The binder covered a mostly helical face of an anti-sigma factor antagonist from Bacteroidota, where nonpolar side chains lie among polar and charged ones. It was a 64-residue minibinder with three helices. Nothing here was measured: all structures and effects on binding are predictions.

Target sequence: MLVIDKNNPGYVVASFPQDKQRLNVVVSDEFKKQLYKLIDDGASVVIVDFTHVDFIDSSGFGAIVATFNHARNHQVTFKLCCIASSVMNLIKITKLDQVLQIYPSLDEAIQSIS

Starting binder: SKLSEEERIEFLKKQLLEVLKILGVESLEDYVEDIRRYKREYPEDLDDNMKLFFDYIEEEYEKQ

In silico complex, binder last:
């Protein structure tokens, strides 16, 4: 369900190709599986571009948190960008904004790597 | 195979508790205050699993 761009020195970008993507129980296991594979395969930095995501539920939220924990345990830098304001509210309430590296754009996420 | 709803809430709890451990115990009071405000202001925006998790955190805070 994610498109993986590995053509970047020092980082990988995962993005959602479908517009108005919902990150819910139907897709959260595949989302997690794809990102875990990147982490397990030794990526240094993984950036997830949420441009097309307009909704998450508790399953999608759990998958994001699980991927963060997995990346941290493997010393992989995990960055998110382009998160819709409705999704940011849940991230802030759960204090994930204090542990997640979130950027308003892909360019800013990339610039942060140095 | 897909997890039951109870298994999904337990998975969510485990993941978020690991994050709270990173943040340290001192952040729990502010977290509970934010949870209480969100439940008052936007009760329709939380799915049942998030409600159960928030209730769990409030209960753990009250035990301190």
């Amino acid at each position: 369900m994610l498109v993986i761009d590995k053509n970047n020195p020092g980082y990988v970008v995962a993005s959602f190709p479908q517009d108005k993507q919902r990150l819910n129980v139907v897709v959260s296991d595949e989302f997690k599986k794809q990102l875990y594979k990147l982490i397990d395969d030794g990526a240094s930095v993984v950036i997830v571009d949420f441009t097309h995501v307009d909704f998450i539920d508790s399953s999608g939220f759990g998958a994001i948190v699980a991927t963060f924990n997995h990346a941290r345990n493997h010393q992989v830098t995990f960055k998110l960008c382009c998160i819709a304001s409705s999704v940011m509210n849940l991230i802030k309430i759960t204090k994930l904004d204090q542990v997640l590296q979130i950027y308003p754009s892909l360019d800013e996420a990339i610039q942060s790597i140095s | 195979s897909k997890l039951s709803e109870e298994e999904r809430i337990e998975f969510l709890k485990k993941q978020l508790l690991e994050v709270l451990k990173i943040l340290g115990v001192e952040s729990l009071e502010d977290y509970v205050e934010d949870i209480r405000r969100y439940k008052r202001e936007y009760p329709e925006d939380l799915d049942d699993n998030m409600k159960l998790f928030f209730d769990y955190i409030e209960e753990e805070y009250e035990k301190q």

At the start, the binder's first helix ran across target F61, V65, A66, F68 and N69. Its second lay against target I93, T94 and K95, and its third, with the preceding loop, reached target S58, F61, I93 and T94.

## Mutant 1: positions 8, 15 and 19

R8->K + Q15->G + V19->I made predicted binding weaker than in the starting design. Binder R8 had touched target V25, Q15 had lain on target V65 and A66 while hydrogen bonding to N69, and V19 had sat among target F68, L96 and V99. The mutant could not be placed reliably. Glycine removes a bonding side chain and loosens a helix, making it a plausible but unproven culprit.

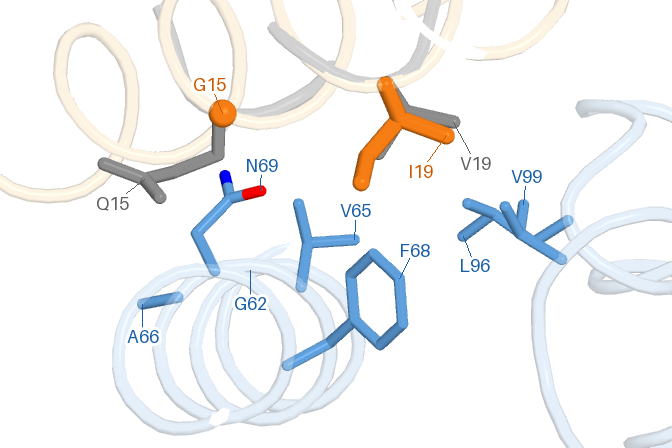
V19->I and Q15->G near target V65, F68, N69 and L96, with old side chains gray, new ones orange and target residues blue. Here and below, any dashes link polar atoms that lie close in one sampled model; the text goes by what most predictions agree on, which may be fewer bonds.

## Mutant 2: position 11

For F11->I, the predicted outcome against the running best was a loss. The binder's ring had rested on target A66, and with isoleucine the binding mode became uncertain. A shorter, branched side chain may cover that small residue less well.

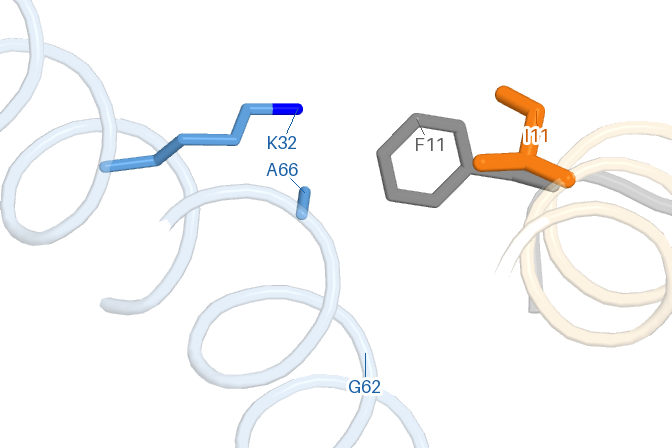
F11->I beside target K32, G62 and A66.

## Mutant 3: positions 11, 31 and 54

The binder was changed by F11->Y + Y31->D + F54->R, and predicted binding was impaired. No dependable complex emerged. Besides adding a hydroxyl near target A66, this put charges in place of two binder rings that had covered target I93 and T94, which may have been costly on a largely nonpolar patch.

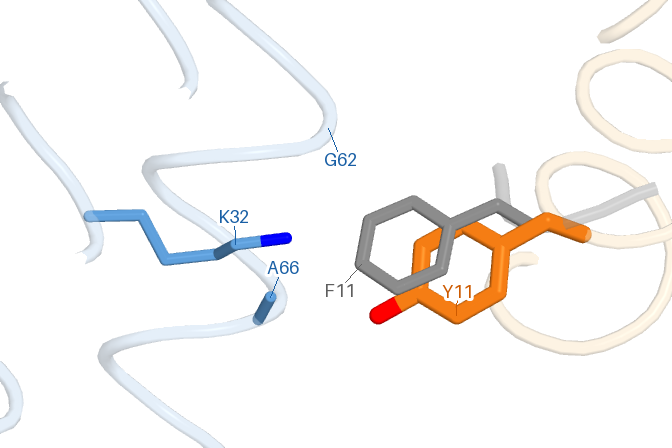
F11->Y, laid onto the earlier design's pose, with target K32, G62 and A66.

## Mutant 4: position 16

Owing to L16->M, the modelled complex strengthened. Leucine in the binder's first helix had touched target F61 and V65; methionine kept V65 and reached L96 instead of F61. Its longer, flexible chain probably fitted this hydrophobic surface better, even though binder N49 lost its hydrogen bond to target S58. M16 was carried forward.

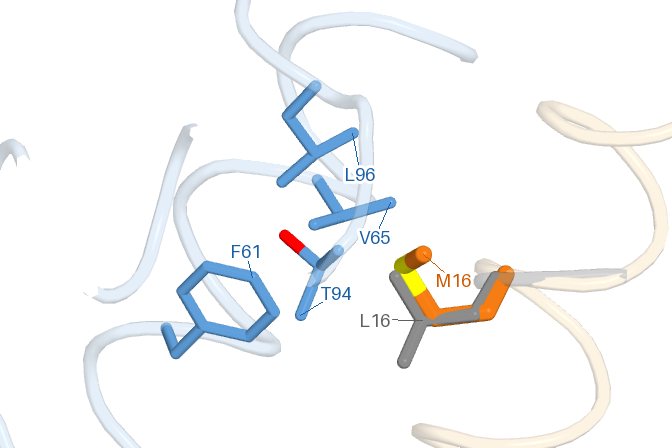
L16->M among target F61, V65, T94 and L96.

## Mutant 5: positions 27, 35 and 53

S27->K + I35->G + F53->L brought a gain in predicted affinity. None of the old residues had engaged the target consistently. Now binder K27 lay against target Q98 and hydrogen bonded to it, L53 grazed target F61, and G35 stayed clear. Binder N49 regained target S58, while binder L23 lost target Q98 and F54 lost target T94. All three substitutions were kept, though the credit cannot be divided.

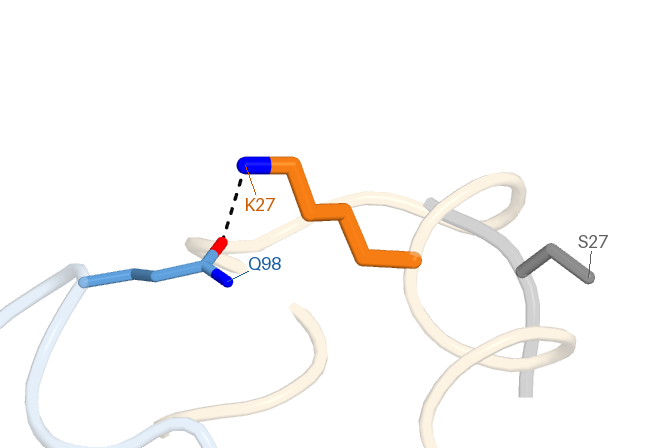
S27->K near target Q98, with the old binder laid onto the new pose.

## Mutant 6: position 22

I22->L made no real difference to predicted binding. Both isomers, late in the binder's first helix, lay against target F68 and R72, so the branching seemed to matter little. Binder L23 picked up target K95 and N49 lost its bond to target S58. The running best kept I22.

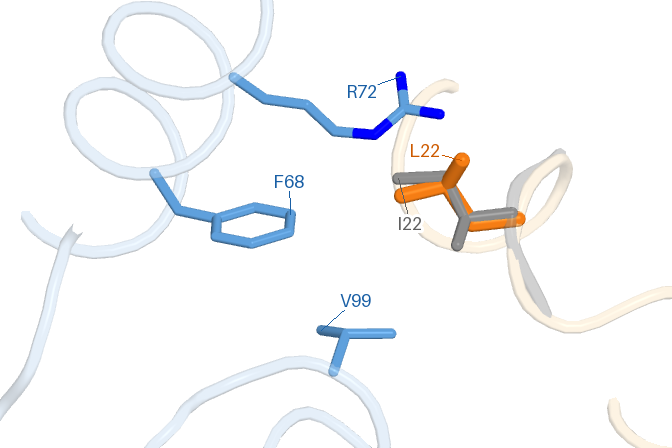
I22->L beside target F68, R72 and V99.

## Mutant 7: position 31

Compared with the running best, Y31->A produced a large predicted gain. The tyrosine in the binder's second helix had leaned on target T94 and K95, whereas alanine only brushed I93, T94 and K95. Elsewhere, binder L23 traded target V99 for Q98, D34 met target I93, M50 reached target L90, and N49 let go of target S58. Removing the ring may have let the surrounding residues settle more favorably. A31 joined the running best.

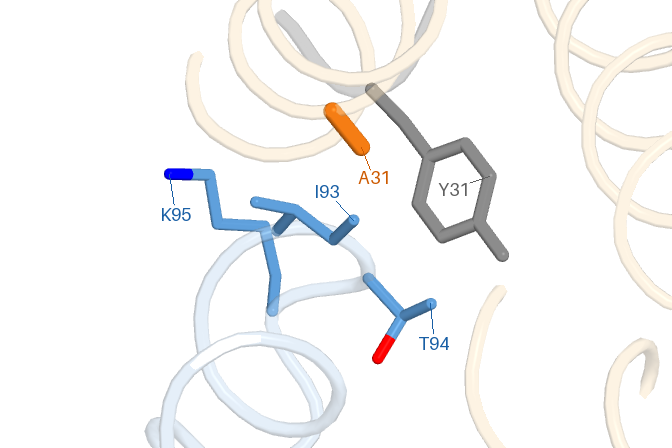
Y31->A facing target I93, T94 and K95.

## Mutant 8: position 18

The substitution was E18->Y, and predicted binding suffered. Like glutamate, the binder's tyrosine lay against target N69, and it added hydrogen bonds to target R72 and N73. These contacts do not explain the loss, although giving up a negative charge near R72 might have contributed.

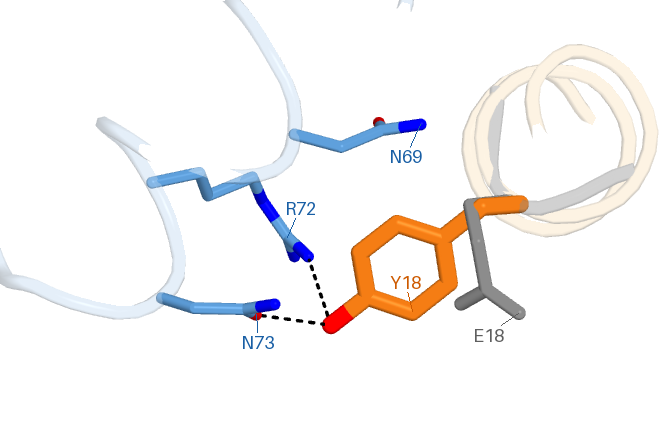
E18->Y with target N69, R72 and N73.

## Mutant 9: position 40

With R40->K, the modelled complex held about as well as before. Neither side chain at this position in the binder's second helix made lasting contact with the target, and the charge was conserved. R40 stayed.

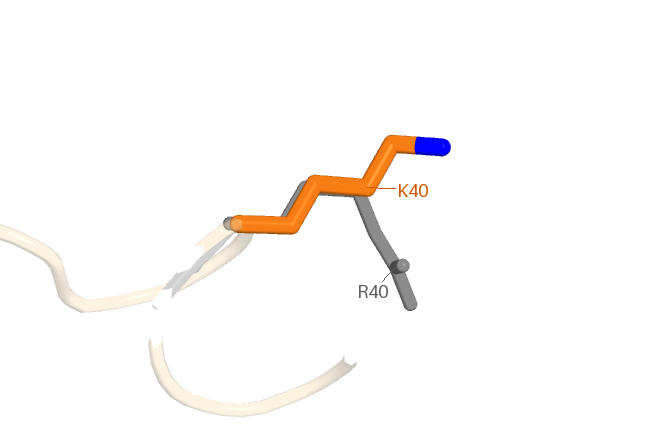
R40->K, with no target residue close enough to draw.

## Mutant 10: positions 22, 30 and 38

I22->L + D30->E + Y38->F left predicted affinity about level. Binder L22 matched isoleucine's contacts with target F68, R72 and V99, and F38 stayed on target I93. Binder D30 had only skimmed target K95, while the longer glutamate formed a salt bridge with it. Binder F11 lost a contact it had by then made with target K32. The set was not adopted.

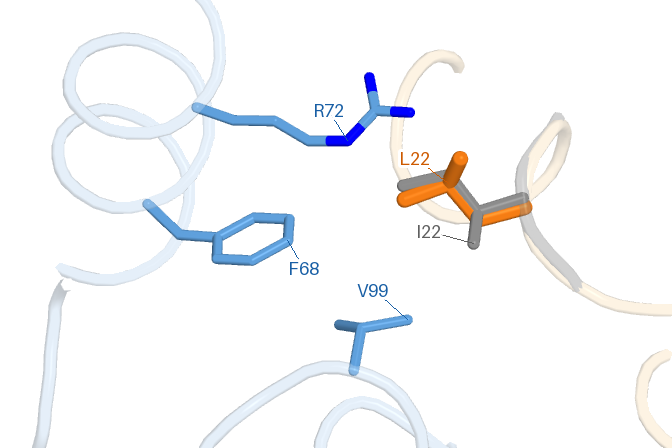
I22->L against target F68, R72 and V99.

## Mutant 11: position 17

L17->Y left predicted binding essentially unchanged. Although its neighbors in the binder's first helix met the target, neither leucine nor tyrosine here did so persistently. The ring apparently had nothing to engage, and L17 remained.

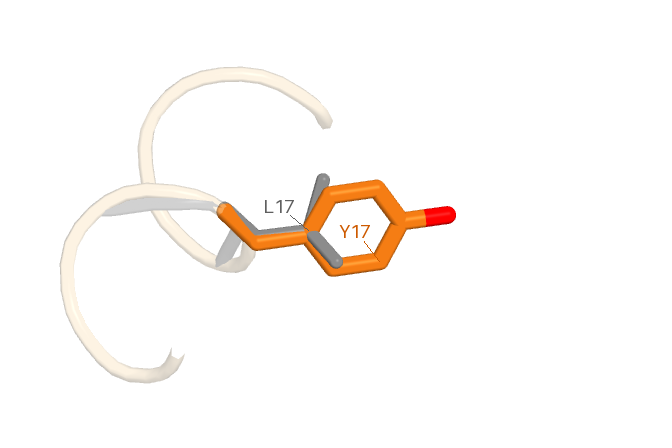
L17->Y, with no target residue near enough to show.

## Mutant 12: positions 16, 18 and 34

For M16->K + E18->D + D34->G, the predicted result was a heavy loss. In the running best, binder M16 now lay on target F61 and T94, E18 on target N69, and D34 on target I93 with a salt bridge to K95. The mutant had no trustworthy placement. Putting a charge on a hydrophobic surface and deleting a salt bridge could each have hurt, but they were not separated.

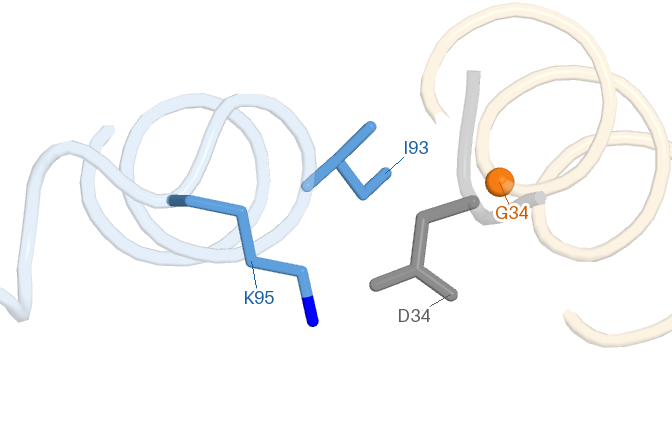
D34->G beside target I93 and K95.

## Mutant 13: positions 22, 45 and 54

The binder received I22->L + D45->K + F54->L, and predicted binding improved. Binder L22 retained target F68, R72 and V99, and loop position 45 had no regular partner before or after. Binder F54 had covered target I93 and T94; leucine kept only I93, while binder I57 took up T94. Binder A31 also closed on target K95 and Y38 on N89, though M50 lost target L90.

Since I22->L had been neutral in an earlier background, repacking around the smaller L54 or the charge reversal at 45 seems a likelier cause. All three were carried forward.

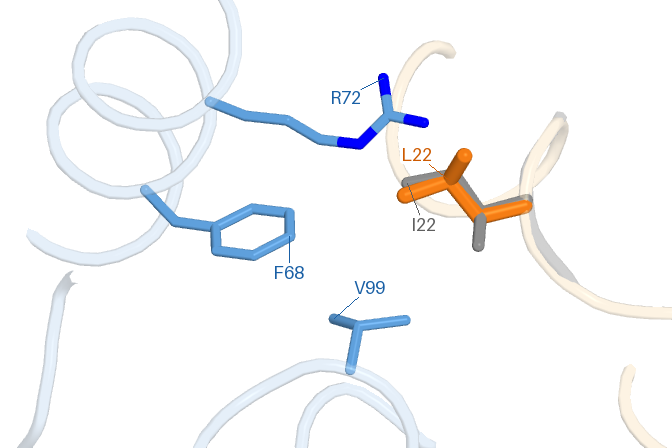
I22->L next to target F68, R72 and V99.

## Mutant 14: position 30

After D30->E, the modelled complex was about as stable as before. The binder's glutamate again turned a glancing contact with target K95 into a salt bridge. That lysine already paired with binder D34, so a second acid perhaps had little to add. D30 was retained.

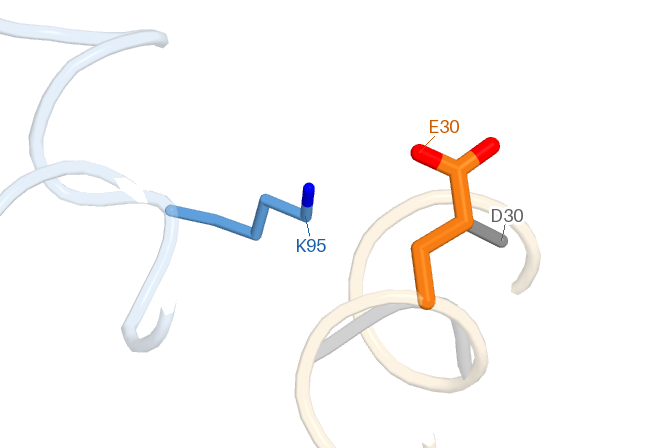
D30->E near target K95.

## Mutant 15: position 38

Y38->F gave roughly equal predicted affinity. The binder's ring stayed on target I93 and exchanged N89 for L90, which suggests the hydroxyl was dispensable. The running best kept tyrosine.

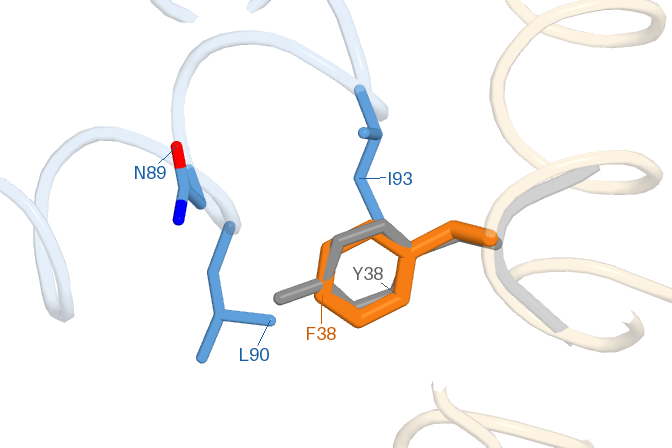
Y38->F with target N89, L90 and I93.

## Mutant 16: position 48

D48->E made predicted binding neither appreciably stronger nor weaker. At the start of the binder's third helix, neither acid found a consistent partner on the target. The substitution was not kept.

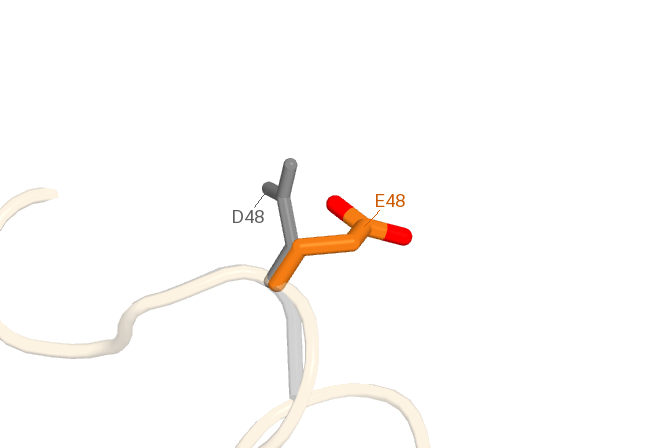
D48->E, with no target residue within drawing range.

## Mutant 17: position 3

Against the running best, L3->M was predicted to be a wash. This position near the binder's amino terminus stayed off the interface with either residue. Binder F11 lost touch with target K32 at no evident cost, and L3 stayed.

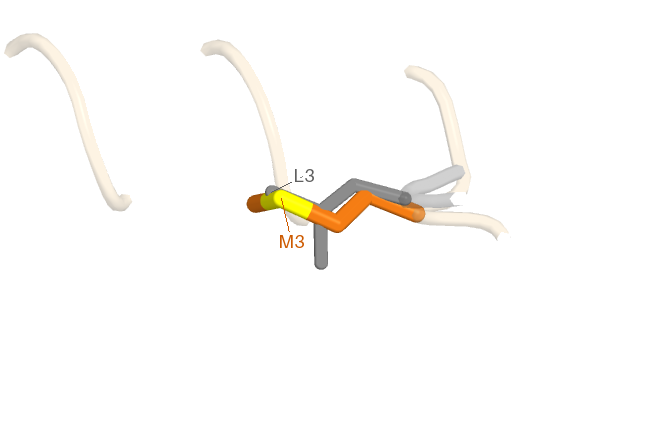
L3->M, with no target residue close enough to include.

## Mutant 18: positions 16, 18 and 38

The changes were M16->E + E18->T + Y38->W, and predicted binding fell sharply. Binder M16 had covered target F61 and T94, E18 target N69, and Y38 target N89 and I93; the mutant's position on the target was unresolved. As in mutant 12, a charge at 16 is suspect. Both mutants also replaced E18, however, and here the bulkier tryptophan could have contributed.

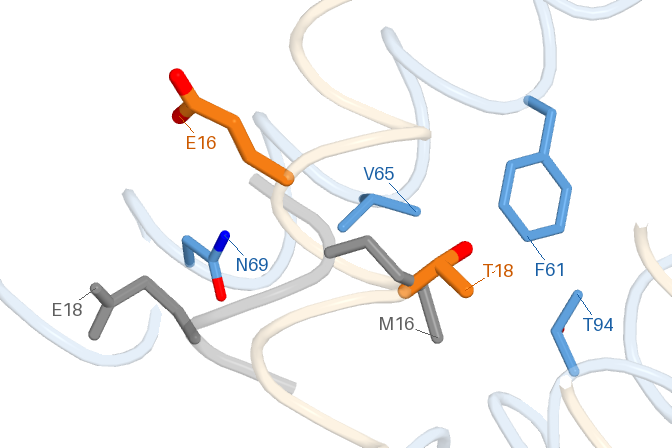
M16->E and E18->T, laid onto the earlier design's pose, with target F61, V65, N69 and T94.

## What the predictions favor

The best design overall was mutant 13, carrying L16->M + I22->L + S27->K + Y31->A + I35->G + D45->K + F53->L + F54->L. It was predicted to bind far better than the start, with a confidently modelled interface.

Final binder: SKLSEEERIEFLKKQMLEVLKLLGVEKLEDAVEDGRRYKREYPEKLDDNMKLLLDYIEEEYEKQ

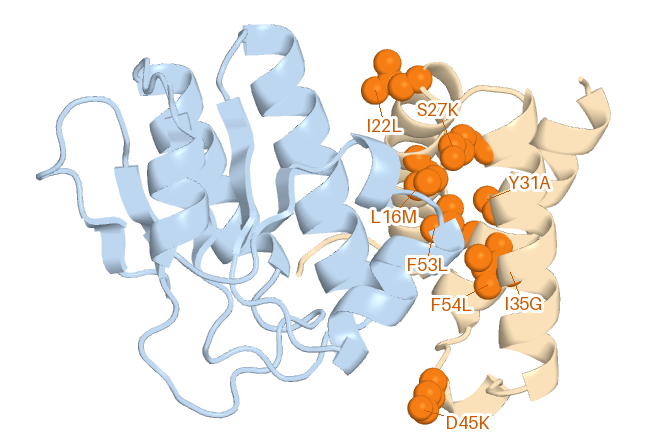
The final complex, with the target pale blue, the binder pale orange and side chains that differ from the start as orange spheres.

The predictions favor nonpolar cover from the binder's first helix: phenylalanine at 11 over target A66, methionine at 16 by target F61 and T94, and aliphatic residues at 19 and 22 against target F68 and V99. Along target I93 to K95, they favor a small residue at binder 31, with tyrosine or phenylalanine at 38. Binder K27, L53 and L54 belonged to favorable combinations but were never tested alone.

Polar contacts completed the modelled interface: binder Q15 and E18 at target N69, D34 at target K95, and D47 at target S58, despite the like charge of nearby target D57. The predictions argue against isoleucine at binder 11, tyrosine at 18 or 31 and, less directly, charges at 16 or 54 and glycine at 15 or 34. Extra polar bonds did not by themselves raise predicted affinity, and single substitutions away from the interface changed it little.